# Shaping a minibinder for a DUF523 protein

The target is a DUF523 domain-containing protein from Campylobacterota, or possibly one domain of it.

Target sequence: MKKAMISECMLGVACRYDGKSKPLDEKILEKLKEKYELIPFCPESFSLPTPRPPARFIGDRIIDINGIDKTAEFLAGAREALRICKENNIKIFIGKEKSPSCGVKKTSAYVNGCECKCDAPGFTSKLLKEEGIELISEWDLSS

Its site combines a loop running through Gly12, Val13, Ala14 and Cys15 with the stretch from Ser45 to Thr50. Leu11, Pro23 and Pro40 add nonpolar surface, while Glu8, Glu26 and Lys33 supply charges.

Starting binder, 65 residues: QSLKSLKRKYKKKWKKYYNKYKKDKQFRNRAKGYYKGMKNAKSKSLLKIIFKVFERFAKQFAKRQ

Computed backbone of the complex, before any changes:
Amino acid sequence: MKKAMISECMLGVACRYDGKSKPLDEKILEKLKEKYELIPFCPESFSLPTPRPPARFIGDRIIDINGIDKTAEFLAGAREALRICKENNIKIFIGKEKSPSCGVKKTSAYVNGCECKCDAPGFTSKLLKEEGIELISEWDLSS
Amino acid sequence: QSLKSLKRKYKKKWKKYYNKYKKDKQFRNRAKGYYKGMKNAKSKSLLKIIFKVFERFAKQFAKRQ
Repeated sequence: MKKAMISECMLGVACRYDGKSKPLDEKILEKLKEKYELIPFCPESFSLPTPRPPARFIGDRIIDINGIDKTAEFLAGAREALRICKENNIKIFIGKEKSPSCGVKKTSAYVNGCECKCDAPGFTSKLLKEEGIELISEWDLSS
Repeated sequence: QSLKSLKRKYKKKWKKYYNKYKKDKQFRNRAKGYYKGMKNAKSKSLLKIIFKVFERFAKQFAKRQ
């Protein structure tokens, strides 16, 4: 059975910046478990506290709402995700859309001091894609 | 074994780690996040996946103490 890494919050783990989760629909999750051996990981909670101030892209950097640069922490989480994928022969990552770390089609950025959703992968997803790992959007999952 | 029975078993195992390390704010917050996932899991397979990840986290935390 193929292995796939999946953002932990989509399994119901409360690891998001606000301390909440975003669980997948149960029928969708059941289909995923039939297709893949799921390997959960949360790049942000690996390197940052839970809860934590929300962060967004400003250019190629990750800045939180207090103006603190978190790019190094996001990179550490992304590198750990990659290390796990290489060690376990994981070639698929299922990402949580709009996340600055795990977004596949859309991520979060600041434009003129306002949050927007941008058509670009998040920090972890971008690194994994550059290393040949297939990205699957939560929006493309079907039961 | 029922899902409720398995949740009670994993809650006991979770509690042992929690009580040992809960003074550390980061461990406490992350352990609570996994606990919420286990509490709300609707299948035995999902519950086992979440507990396995929590247990790995707790063991790694213990090595760094």

The binder meets the site with its second and third helices and the loop between them. Every structure and binding outcome here comes from computation, with nothing measured. Each mutant is compared with the parent, the best design so far.

## Q26Y/N29K

Q26Y/N29K is predicted to destabilize the complex greatly. In the parent, binder Gln26 and Asn29 both hydrogen-bond to the backbone of target Thr50. Losing those bonds may be the cost, but the mutant has no reliable pose to inspect.

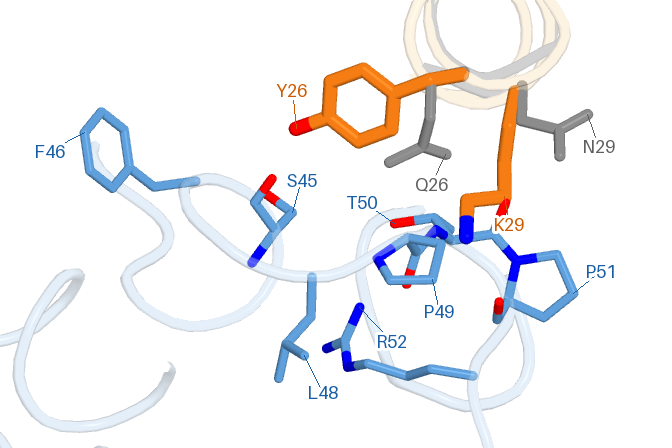
Q26Y/N29K overlaid on the parent's pose near target Pro49 and Thr50, with old side chains gray, new ones orange and target residues blue. Dashes in these pictures mark polar contacts in a single prediction; a bond that most other predictions lack is treated as absent in the text.

## K42R/I50T

K42R/I50T comes out far behind in the prediction. Binder Lys42 lies against target Glu26, and binder Ile50 against target Val13. Arginine keeps the charge, whereas threonine puts a hydroxyl into a nonpolar contact. The mutant's placement is too uncertain to assign blame.

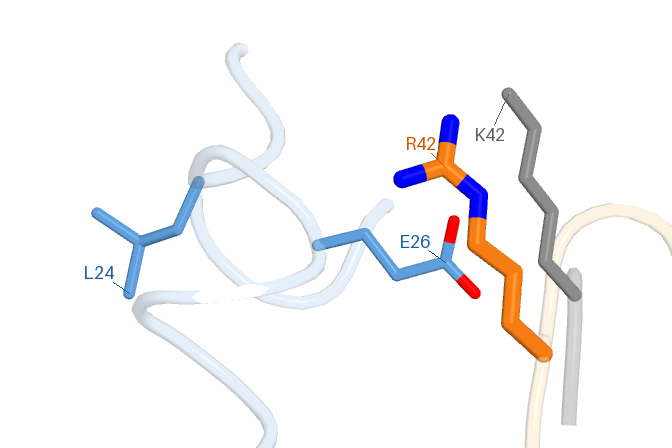
K42R beside target Leu24 and Glu26.

## Q26L/I50V

By the model, Q26L/I50V is much less likely to bind. Leucine cannot repeat glutamine's hydrogen bond to target Thr50, and valine shortens the side chain facing target Val13. No dependable binding mode emerges.

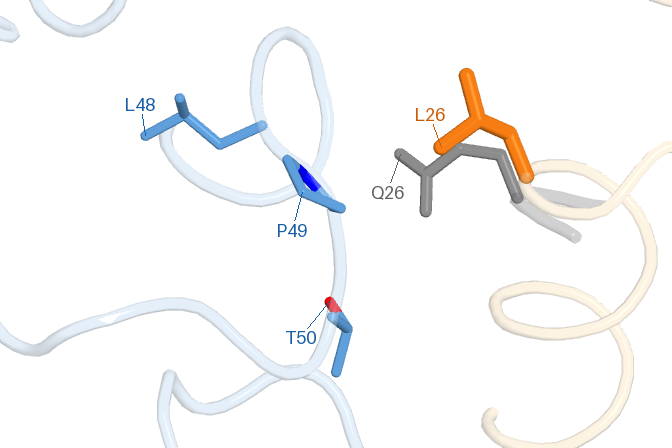
Q26L near target Leu48, Pro49 and Thr50.

## Y34M/S45D

Y34M/S45D is computed to be strongly unfavorable. Methionine lacks the hydroxyl with which binder Tyr34 bonds to target Glu8. Aspartate could in principle pair with target Lys33, the partner of binder Ser45, but the model finds no convincing complex.

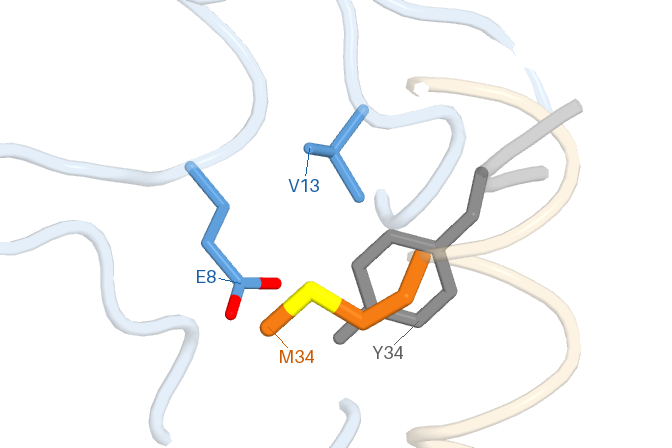
Y34M next to target Glu8 and Val13.

## G33E/I50V

G33E/I50V is predicted to stabilize the complex greatly and becomes the parent. Binder Gly33 offered only a backbone hydrogen bond to target Ala14. Glutamate keeps it, packs against target Ala14, Cys15 and Thr50, and hydrogen-bonds to target Ser45 and Thr50. It thus bridges the site's two main segments, a plausible source of the gain, though it is not tested alone.

The pose shifts as well. Binder Val50 rests on target Gly12 instead of Val13, binder Leu46 moves to target Pro23, and binder Lys36 bonds to the backbone of target Gly19.

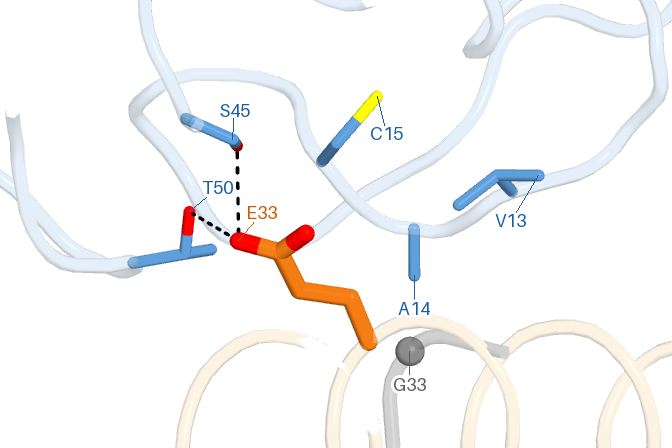
G33E among target Ala14, Cys15, Ser45 and Thr50.

## E33V/K36R

E33V/K36R falls far behind in the prediction. Binder Val33 still packs against target Ala14, Cys15 and Thr50, but glutamate's hydrogen bonds are gone. Binder Arg36 also loses the bond to target Gly19. Packing alone seems a poor substitute here.

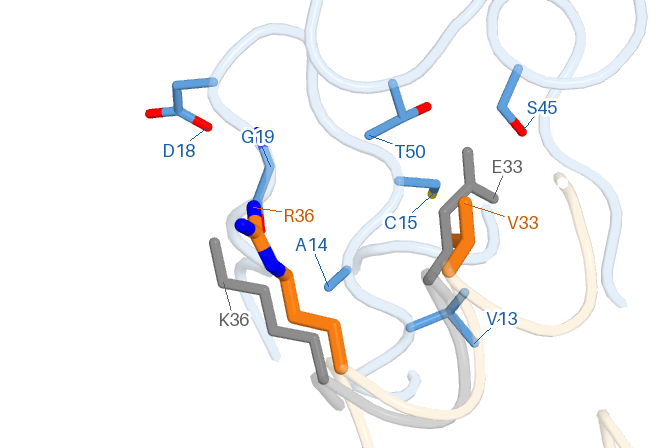
E33V/K36R with target Ala14, Gly19, Ser45 and Thr50.

## Y34A/V53Y

The computed effect of Y34A/V53Y is highly unfavorable. Binder Ala34 gives up the bond to target Glu8 and only grazes target Val13. Binder Tyr53 keeps target Pro40 and reaches Leu11, but leaves Glu8 and Val13. Both mutations therefore uncover the same patch, which may explain the loss.

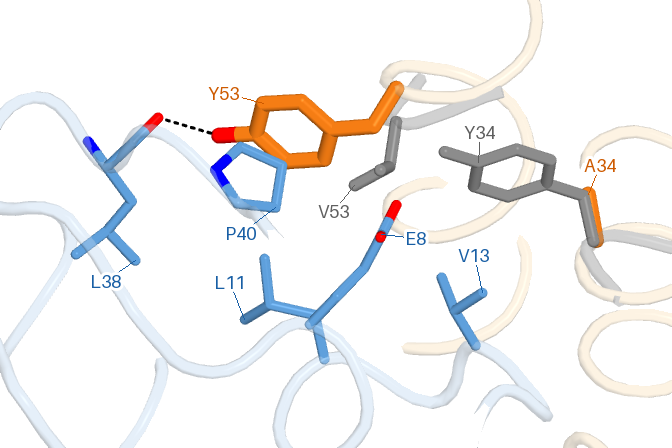
Y34A/V53Y around target Glu8, Val13 and Pro40.

## N29H/I49T

N29H/I49T comes out ahead in the prediction, and both mutations are carried forward. In the shifted pose, binder Asn29 hardly reaches target Pro49. Histidine packs against target Pro49 and Thr50 and hydrogen-bonds to the backbone of target Ser45 and Leu48. Binder Thr49 keeps isoleucine's contact with target Leu11 while adding a hydrogen bond to target Lys33. Both side chains combine packing with polar bonding, and either could contribute.

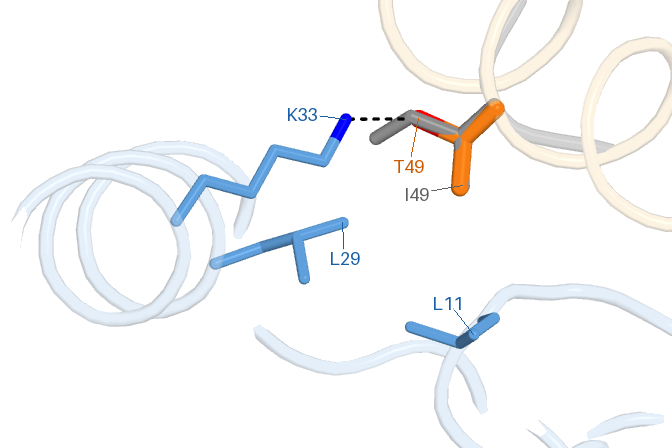
I49T beside target Leu11, Leu29 and Lys33.

## E33F/S43K

E33F/S43K is far less likely to bind, by the model. Binder Phe33 touches target Cys15, Ser45 and Thr50 without glutamate's hydrogen bonds, and neighboring binder residues lose contacts too. Binder Lys43, like the serine before it, merely brushes target Glu26, so its charge offers little evident compensation.

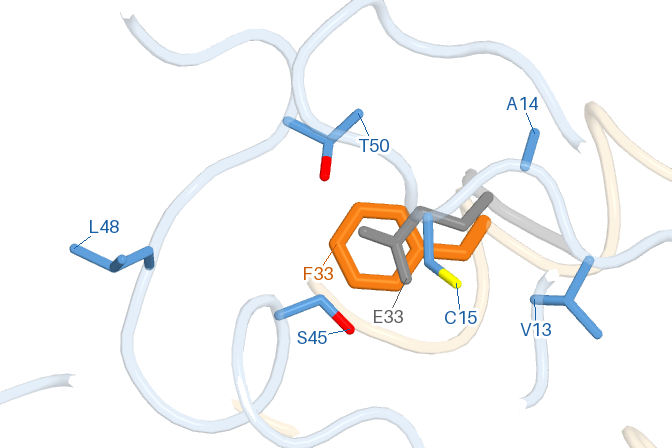
E33F among target Cys15, Ser45 and Thr50.

## H29Y/R56T

A large destabilization is predicted for H29Y/R56T. Binder Tyr29 preserves histidine's packing and its bond to target Leu48, but misses the backbone of target Ser45. Binder Thr56, shorter than arginine, loses touch with target Pro40. Either loss could matter.

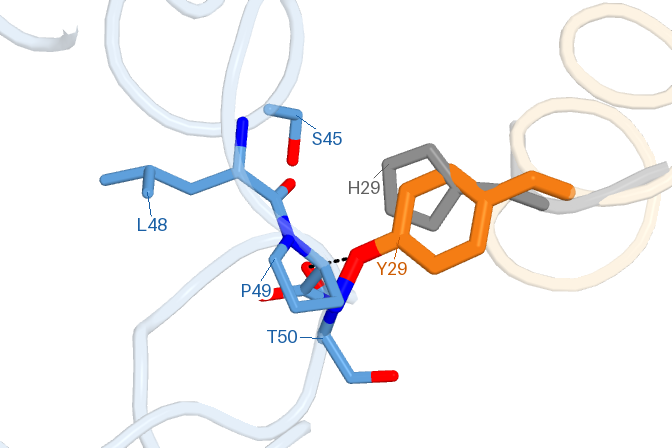
H29Y near target Ser45, Leu48, Pro49 and Thr50.

## L46I/R56W

L46I/R56W is computed to be unfavorable. Binder Ile46 sits on target Pro23 as leucine does, but binder Trp56 fails to hold target Pro40, and binder Val53 slips off target Val13. A new bond from binder Ser45 to target Glu30 apparently does not make up for this.

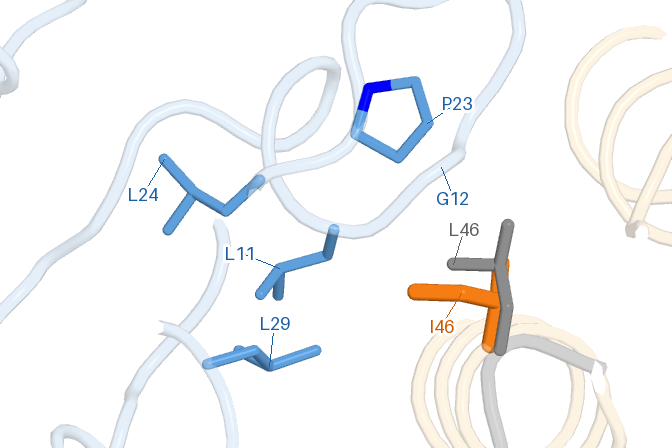
L46I with target Leu11, Pro23 and Leu29.

## S43R/V53H

S43R/V53H comes out behind in the prediction. Binder Arg43 gains a salt bridge to target Glu26 and a bond to the backbone of target Leu24. However, binder His53 keeps only Pro40 of valine's target partners, leaving Leu11 and Val13. Binder Glu33 also ends up near the like-charged target Glu8. These costs may outweigh the new salt bridge.

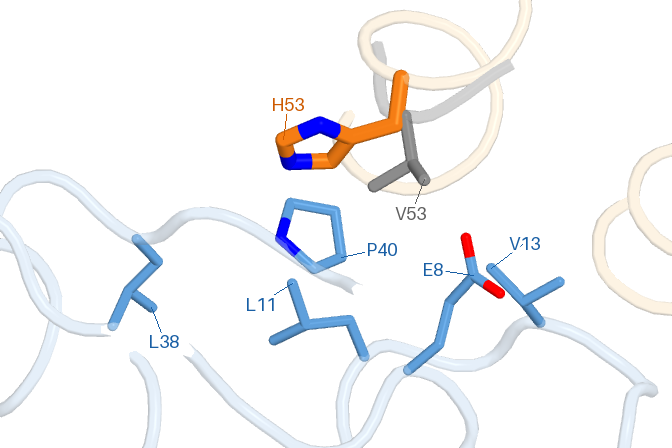
V53H facing target Leu11, Val13 and Pro40.

## E33L/R56S

The model makes E33L/R56S much less likely to bind. Binder Leu33 touches target Cys15 and Thr50 but makes none of glutamate's hydrogen bonds, and binder Ser56 lets go of target Pro40. Valine, phenylalanine and leucine at position 33 all accompany large losses, suggesting a need for polar bonding, although each comes with a second mutation.

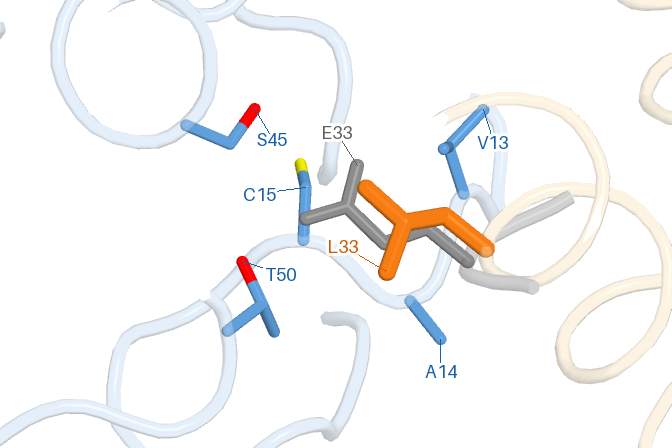
E33L among target Ala14, Cys15, Ser45 and Thr50.

## G37Y/L46W

G37Y/L46W is predicted to be severely destabilizing. Binder Gly37 skims target Gly12 and Ala14, while binder Leu46 rests on target Pro23. Large rings may crowd these places, but that is conjecture because the mutant cannot be placed with confidence.

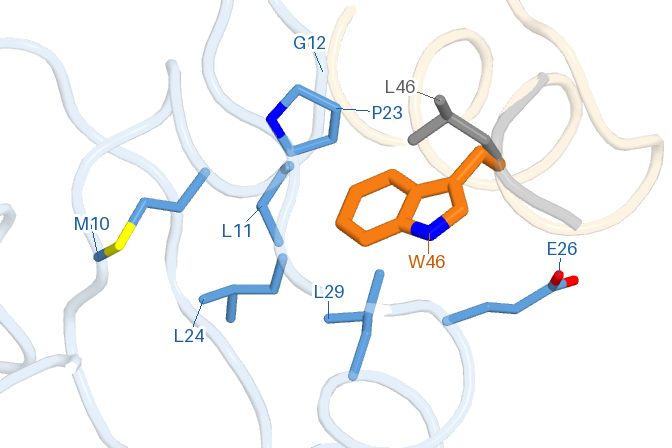
L46W overlaid on the parent's pose near target Leu11, Pro23 and Leu29.

## H29L/R30Y

H29L/R30Y trails far behind in the prediction. Leucine cannot make the bonds from binder His29 to the target backbone, and tyrosine cannot form the salt bridge from binder Arg30 to target Glu8. With no trustworthy pose, these remain only possible causes.

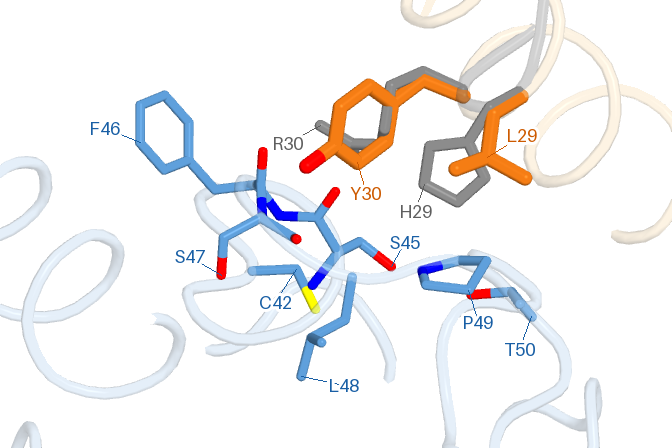
H29L/R30Y overlaid on the parent's pose near target Ser45, Leu48 and Thr50.

## Q26R/T49I

Q26R/T49I is less likely to bind, by the model. Binder Arg26 loses glutamine's bond to the backbone of target Phe46 and scarcely contacts that residue. Binder Ile49 still packs against target Leu11 but has no hydroxyl for target Lys33. Each position gives up a polar contact and gains nothing visible.

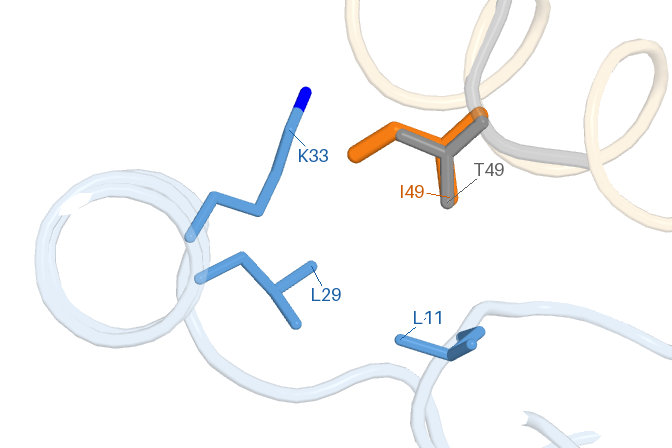
T49I beside target Leu11, Leu29 and Lys33.

## L46E/V50I

L46E/V50I is computed to be very unfavorable. Binder Glu46 and Ile50 still touch target Pro23 and Gly12, respectively, yet binder Val53 loses target Val13 and binder Arg56 loses target Pro40. A charge against proline, or extra bulk against glycine, may unseat the third helix.

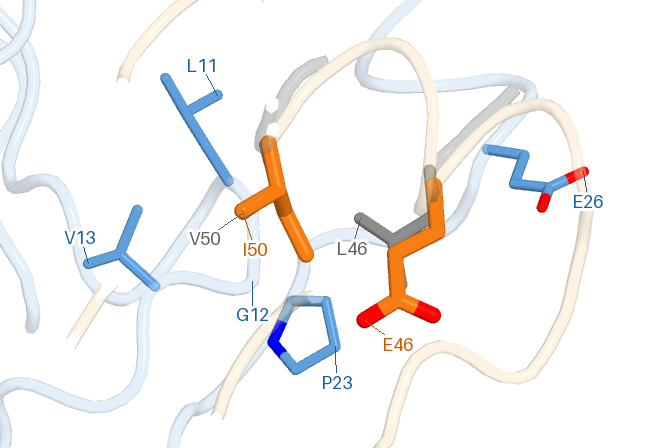
L46E/V50I near target Gly12, Val13 and Pro23.

## Q26Y/Q60E

Q26Y/Q60E is predicted to stabilize the complex and is kept. Binder Tyr26 trades glutamine's backbone hydrogen bond for packing against target Phe46, a natural partner for an aromatic ring. Binder Tyr34 also gains packing against target Glu8. Binder position 60 has no lasting target contact before or after, so the contacts cannot explain any effect it has. Q26Y fared badly alongside N29K in the starting design, a reminder that partner mutations and pose can matter.

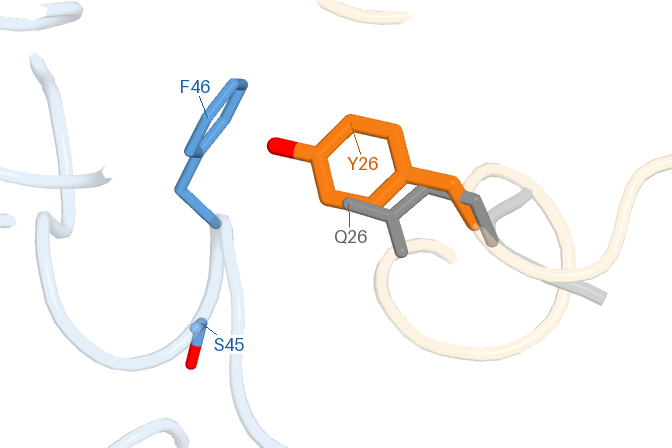
Q26Y next to target Ser45 and Phe46.

## The best design

The best design carries Q26Y, N29H, G33E, I49T, I50V and Q60E. It is far ahead of the start in the prediction, and its interface is modelled with confidence.

Final sequence: QSLKSLKRKYKKKWKKYYNKYKKDKYFRHRAKEYYKGMKNAKSKSLLKTVFKVFERFAKEFAKRQ

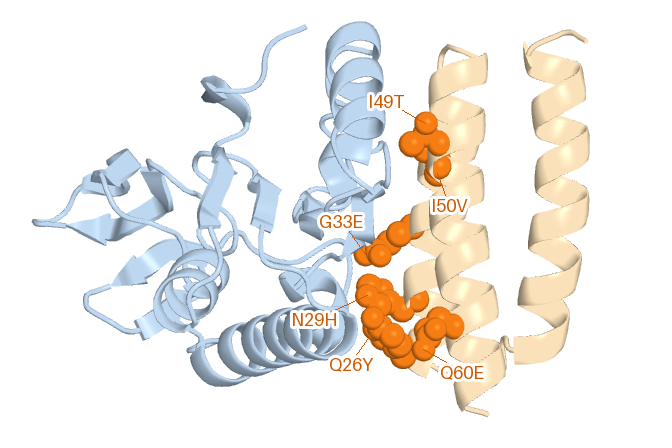
The whole final complex, with the target pale blue, the binder pale orange and side chains that differ from the start as orange spheres.

## What this target wants

Because the mutations come in pairs, preferences at single positions are inferences. On the binder's second helix, the predictions favor side chains that both pack and form polar bonds. Glu33 bridges the target's Ala14 loop to Ser45 and Thr50, His29 bonds to exposed target backbone, and Arg30 and Tyr34 engage target Glu8. Binder Tyr26 covers target Phe46, and binder Lys36 reaches target Gly19.

On the third helix, they favor modest nonpolar side chains: binder Leu46 on target Pro23, Val50 on target Gly12, and Val53 on target Leu11, Val13 and Pro40. Binder Thr49 suits the boundary between target Leu11 and Lys33, and binder Arg56 has the reach for target Pro40.

The predictions argue against nonpolar replacements at binder position 33, loss of Tyr34 or Arg56, large rings at 37, 46 or 53, and a negative charge at 46.